# Swapping side chains on a minibinder for an SgcJ/EcaC family oxidoreductase

The surface covered by this binder was made mostly of β-strands, with a few adjoining loops, and mixed hydrophobic side chains with polar and charged ones. It belonged to an SgcJ/EcaC family oxidoreductase from Saccharothrix.

Target sequence: MTSTTTPETGRARNEEVRVREVLDGIVRAWAGKDADAFADAYTKNARMILSDNRFLRGREVIRDAVTEQFATAQRGTTLVQDVVDLRFLQPGVALVITEGGDLSPDDAESAAGSVRATWVLANGLDGWRIAAYQNTPIPDETRPGG

Starting binder, a helical design of 81 residues: GISWDDFLDFLDELIEEAFEELIDEDDDDDDEDDELDALLFIAQAVNKALNYYEENPNLDDDEIQEEVQEIFEELMEEMRS

Co-folded model of the target and the binder:
Amino acid sequence: MTSTTTPETGRARNEEVRVREVLDGIVRAWAGKDADAFADAYTKNARMILSDNRFLRGREVIRDAVTEQFATAQRGTTLVQDVVDLRFLQPGVALVITEGGDLSPDDAESAAGSVRATWVLANGLDGWRIAAYQNTPIPDETRPGG
Amino acid sequence: GISWDDFLDFLDELIEEAFEELIDEDDDDDDEDDELDALLFIAQAVNKALNYYEENPNLDDDEIQEEVQEIFEELMEEMRS
């Protein structure tokens, strides 16, 4: 295990901020029902696996799915993303683990329907974007506090 | 059962090993689709491992680590085939 607190790594701290800004941007795009901003956070060939066998390949497929989601939802939902772990696998590749998910207002007081997600982000010429994403439901009976 | 911090340390080691085996080569083919597939498999393995940890609060450290290692090995085999 190498030290993560080496001096002279101010650029590494800046990249962590940029990675977190991508996740914050996803939350804002979801709240604003902005499918273009949501999809643009992903790389062109991004792979996204959702619960129940949905496998979305590519930014444009993601854009279409989110556009349809926003058009058919009658109520807004809140996207919650608590970062549990963030690490760099190499300078331009980050892995992030979050807990949360798409919560309706009626579910906001409980963790029912929460997911755990793993994100892989890549830093390209245009900055950090999400290259891979997968989530899975968190079982209800194992949640502490309620 | 294993503490969250110890579990994350173990998981981090497996992630680094998987990344080095699946992605960390001088891949002169420059096939970004293969690299994206490898990143997706790593994300799948991590997610399965985390769910296993949450679903099995009463298992001993060895039991959890053994199953999590098998999750990663199975995904690595699928990546190679």

All structures and binding effects described here came from computation, and none was measured in a laboratory. Each round applied one or more swaps to the incumbent, the best design so far, and compared the result with it.

## Round 1: A43G/V46G/E54K

Three swaps went into the binder's second helix. The starting design had no reliable placement on the target, so the contacts of A43, V46 and E54 were unknown. Computed binding went down, and the swaps were dropped.

The variant could not be placed reliably either, leaving no contacts to explain the loss. Glycine tends to destabilize helices, which may have contributed.

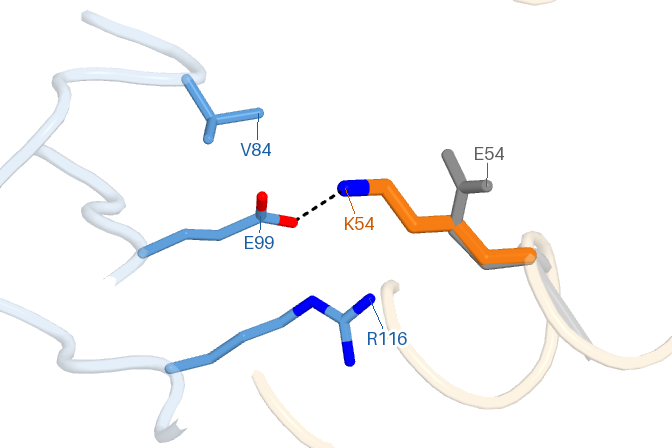
E54K near target V84, E99 and R116, with the old binder laid onto the new pose, the old side chain gray, the new one orange and target residues blue. The close-ups each come from a single predicted structure, whose polar contacts are dashed; the text follows the consensus of the predictions, so the two can differ.

## Round 2: D37Q/Q44R/E54D

These swaps removed an acid, added a base and shortened another acid, again at positions with unknown contacts. Predicted binding stayed about the same, so the starting design remained the incumbent.

In the variant, binder D54 formed a salt bridge with target R116. Binder R44 lay against target I49 and Q134, with a backbone hydrogen bond to the latter, while Q37 found no steady partner. Plausible contacts alone did not amount to a predicted gain.

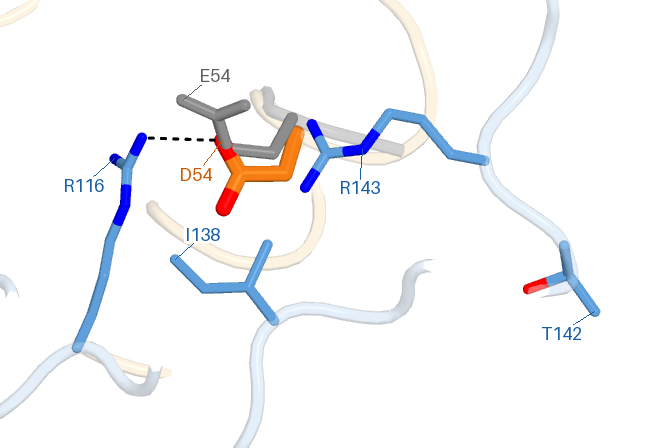
E54D with target R116, I138, T142 and R143.

## Round 3: L40S/E54D

E54D returned, now paired with a change from leucine to the small, polar serine. Neither old residue had known contacts. The modelled interaction got stronger, and both swaps were carried forward.

Binder S40 rested against target R47, and D54 again paired with target R116. Serine may suit a charged neighbor better than leucine does, but neither swap was tested alone, so the credit belonged to the pair.

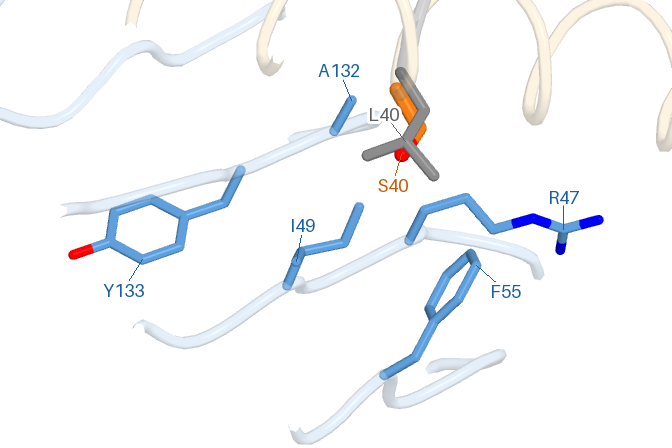
L40S with target R47, I49, F55, A132 and Y133.

## Round 4: A43V

Binder A43, which touched only target T118, became the larger, branched valine. This was predicted to be helpful, and V43 joined the incumbent.

Valine reached target V120, A132, Y133 and Q134 as well as T118, suggesting that its extra methyl groups filled space over the strands. Elsewhere, binder W4 gained contact with target V84 and R116, while binder Q44 lost target Q134 and binder N47 lost a hydrogen bond to target T118.

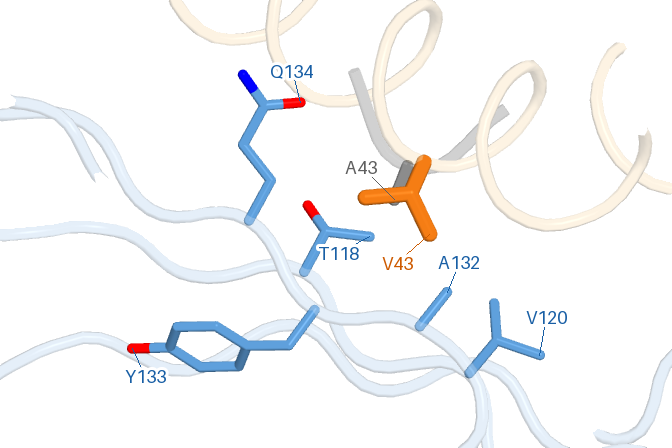
A43V with target T118, V120, A132, Y133 and Q134.

## Round 5: F19Y

In the binder's first helix, F19 lay against target L89, Q90 and V93. Adding a hydroxyl to its ring was predicted to be harmless but brought no advantage, and phenylalanine stayed.

Tyrosine kept the same neighbors and added a hydrogen bond to target Q90. Such a bond may only repay the cost of separating both partners from water.

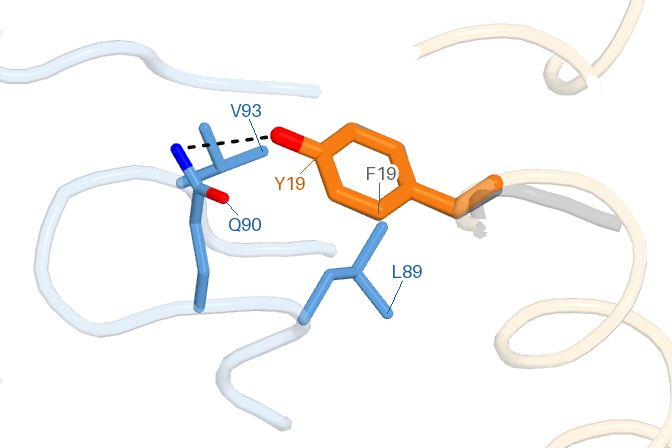
F19Y with target L89, Q90 and V93.

## Round 6: F19L/D33G

Leucine replaced the ring that covered target L89, Q90 and V93, and glycine replaced binder D33, which only grazed target N45 and R47. The result was a large predicted loss, and both swaps were discarded.

Binder L19 kept target L89 and Q90 but no longer reached V93, and G33 made no lasting contact. Reduced hydrophobic coverage and a more flexible helix could each have contributed.

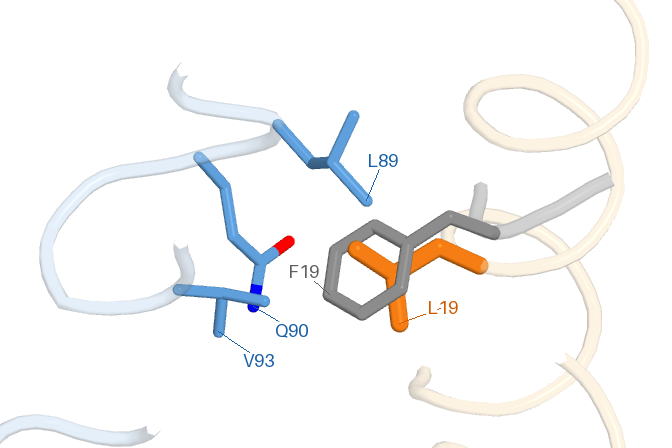
F19L with target L89, Q90 and V93.

## Round 7: L36A

Binder L36, which leaned on target N45, was trimmed to alanine. Computed binding went up, and the swap was kept.

Alanine touched both target N45 and R47, and binder E32 gained a hydrogen bond to N45, although binder V43 lost contact with target Y133. The smaller side chain probably let the helix settle against this polar patch.

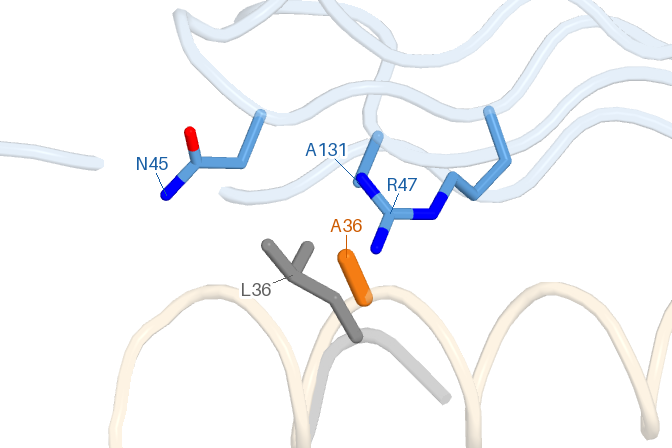
L36A with target N45, R47 and A131.

## Round 8: D33L/L50A

In the new incumbent, D33 formed a salt bridge with target R47, and L50 sat against target I97 and R116. Changing them to leucine and alanine weakened the modelled interaction, so neither swap survived.

Binder L33 touched target N45 but could not form the salt bridge, and A50 retained only target R116. Either missing contact could explain the result. New contacts from binder V46 to target I97 and binder N47 to target T136 apparently did not compensate.

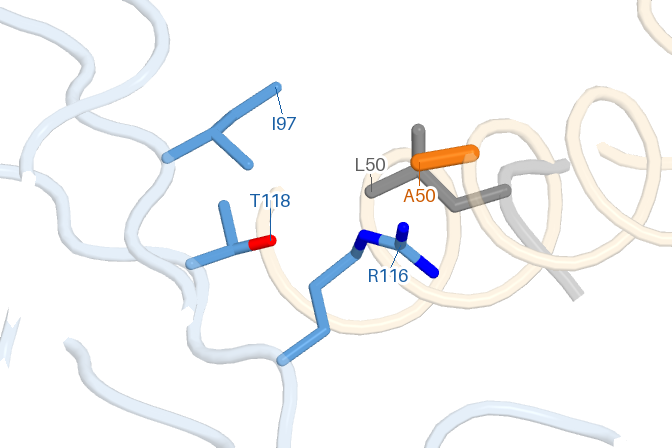
L50A with target I97, R116 and T118.

## Round 9: L8A/I15V/A36R

Binder L8, against target D85, and I15, against target L89 and L95, were both shortened. Binder A36, beside target N45 and R47, became arginine. The combination was predicted to be harmful and was set aside.

Binder A8 only brushed target D85, V15 kept its partners, and R36 placed a positive charge near target R47. Repulsion and thinner packing were both plausible causes, despite binder W4 gaining contact with target I97 and a hydrogen bond to the backbone of target V84.

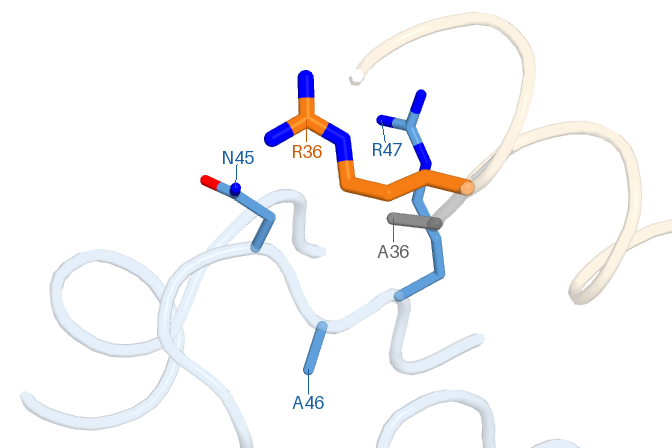
A36R with target N45, A46 and R47.

## Round 10: L50W

Tryptophan, the largest side chain, took the place of binder L50 against target I97 and R116. Computed binding fell, and leucine stayed.

The ring kept those partners and added target V84, T98 and E99. Binder N47 and N51 gained hydrogen bonds to target T136 and R116, respectively, but binder E16 lost its salt bridge to target R87. The bulk may have disturbed the overall fit even as it touched more of the surface.

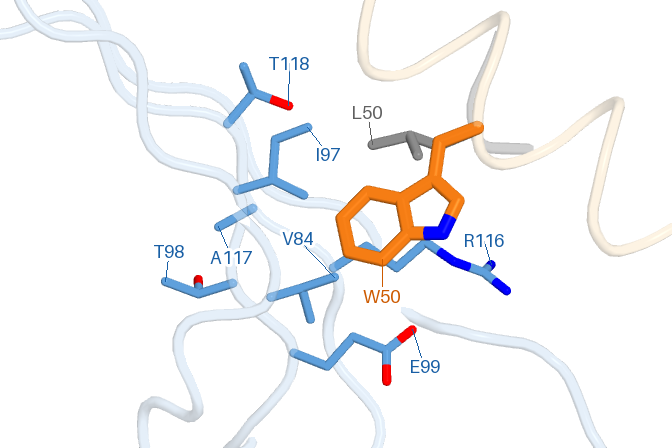
L50W with target V84, I97, T98, E99 and R116.

## Round 11: V46T/E55R/P57R

Binder V46, which touched target T118, became the similarly shaped but polar threonine. Arginines replaced E55, which grazed target P139, and the loop residue P57, which had no steady partner. Together they gave a predicted gain, and all three entered the incumbent.

Binder T46 stayed on target T118, R55 settled against target P139, and R57 just reached target E141. Binder V43 regained target Y133, and D54 nestled against target R116. Better packing or a less negative binder might have helped, but no single swap could be credited.

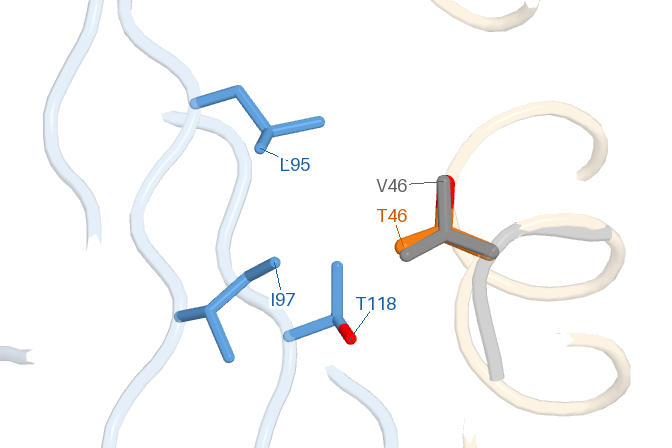
V46T with target L95, I97 and T118.

## Round 12: E16L

Binder E16, a salt-bridge partner of target R87, was replaced by leucine. The modelled interaction was essentially unchanged, and glutamate was retained.

Leucine touched target L89 instead, and binder W4 picked up target V84. Hydrophobic contact seemed to offset the lost charge pair.

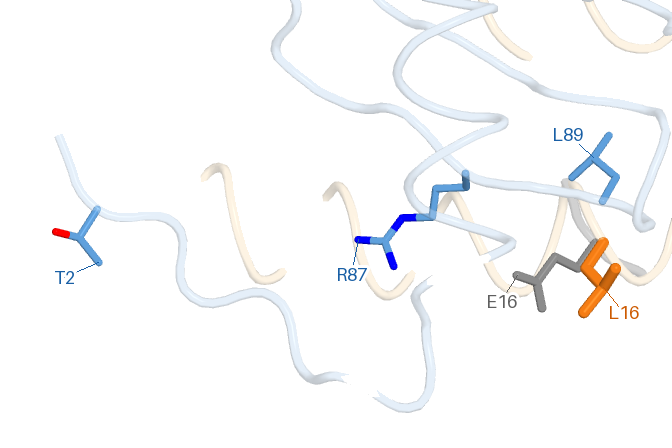
E16L with target T2, R87 and L89.

## Round 13: F19Y

Tyrosine was tried on the updated incumbent, where F19 still covered target L89, Q90 and V93. Computed binding held level, and the swap was not adopted.

The hydrogen bond to target Q90 reappeared, while binder D54 lost its close packing with target R116. The aromatic ring seemed to matter more than the hydroxyl.

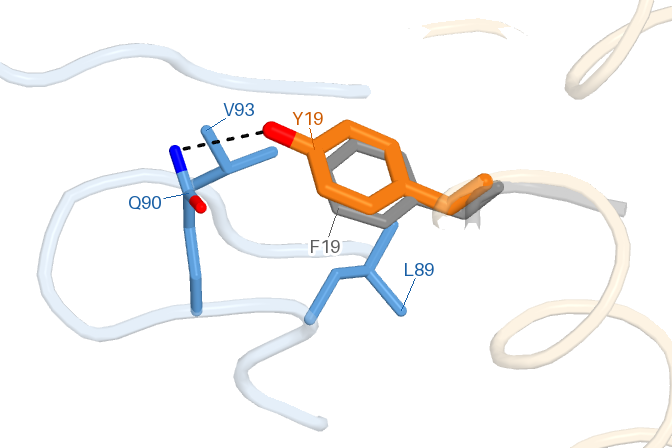
F19Y with target L89, Q90 and V93.

## Round 14: L50W

Tryptophan also returned, replacing the binder leucine that lay on target I97 and R116. The modelled interaction got weaker, leaving the incumbent in place.

This time the ring touched only those same partners, and binder D54 no longer lay snugly against target R116. A predicted loss in two backgrounds suggested that tryptophan was too bulky here.

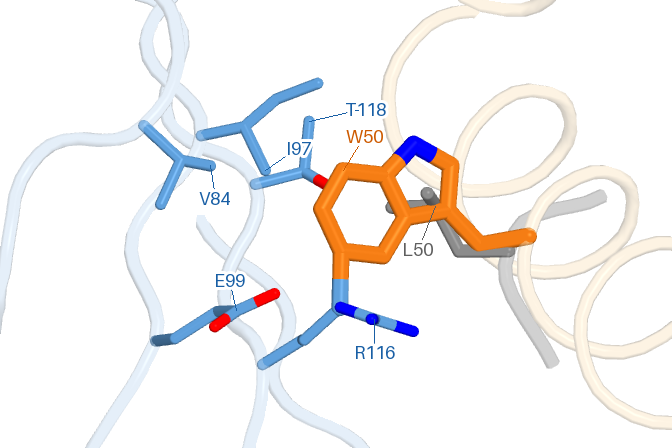
L50W with target V84, I97, E99, R116 and T118.

## Round 15: F19Y/V43A

F19Y, over target L89, Q90 and V93, was combined with a return to alanine at binder V43, which spanned target T118, V120, A132, Y133 and Q134. A predicted loss followed, and the pair was dropped.

Binder Y19 kept the ring's neighbors, but A43 reached only target T118. Binder W4 and D54 lost packing against target R116, while binder Q44 regained target Q134. Because F19Y alone had been neutral on this incumbent, V43A was the likely cause, in agreement with round 4.

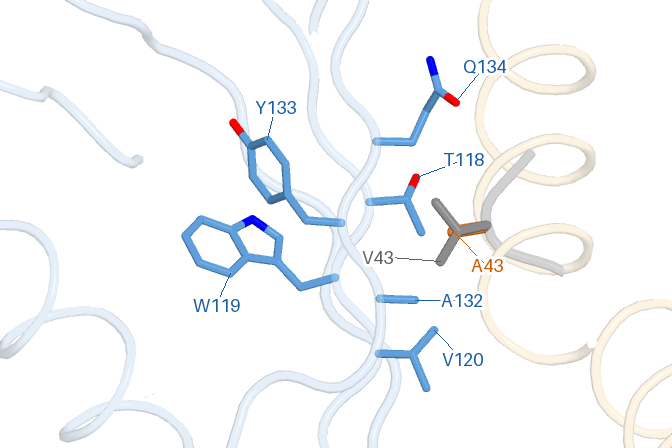
V43A with target T118, V120, A132, Y133 and Q134.

## Round 16: L50M

Flexible methionine replaced binder L50 against target I97 and R116. The swap was predicted to make little difference, and the incumbent stood.

Methionine kept both partners, probably because it resembles leucine in size and hydrophobicity. Binder D54 lost its packing with target R116 here too, so that change alone was unlikely to explain round 14.

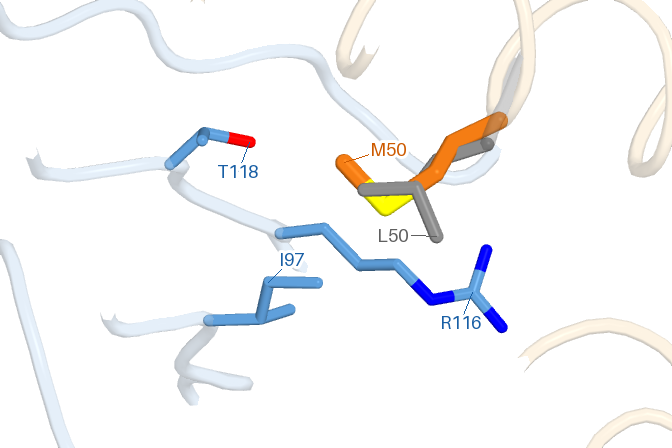
L50M with target I97, R116 and T118.

## The final design: L36A/L40S/A43V/V46T/E54D/E55R/P57R

The best design was the one from round 11. Its predicted binding was far stronger than that of the start, and its interface was modelled with confidence.

Final sequence: GISWDDFLDFLDELIEEAFEELIDEDDDDDDEDDEADALSFIVQATNKALNYYDRNRNLDDDEIQEEVQEIFEELMEEMRS

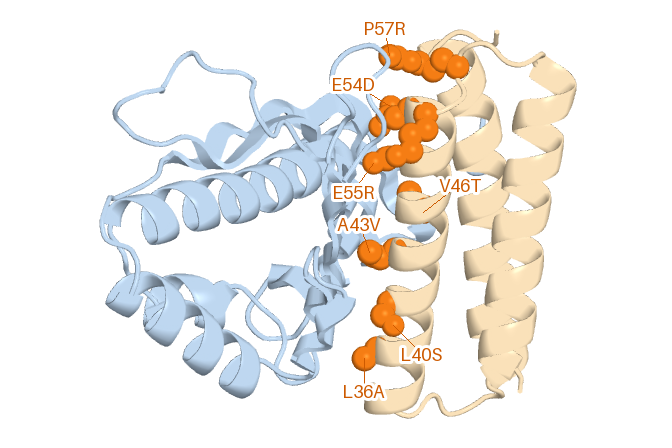
The whole final complex, with the target pale blue, the binder pale orange and side chains that differ from the start as orange spheres.

## What this target wanted from a binder

Over the target's strands, the predictions favored hydrophobic side chains of matched size. Binder position 43 did better with valine than alanine, reaching across target T118, V120 and A132 to Q134. Position 50 suited leucine or methionine against target I97 and R116. On the first helix, position 19 accepted phenylalanine or tyrosine over target L89, Q90 and V93, with binder I15 alongside on target L89 and L95.

Near target N45 and R47, the predictions favored small residues: alanine at binder position 36 and, as part of a pair of swaps, serine at 40. Acids met the target's arginines, with binder D37 on R47, D54 on R116, and D12 and E16 on R87, although leucine could stand in at 16. Binder T46, R55 and R57 were supported only as a group.

The predictions argued most clearly against tryptophan at 50 and alanine at 43. Helix glycines, arginine beside target R47, and smaller residues at binder positions 8, 15, 19 and 50 also warranted caution, though each appeared only alongside other swaps.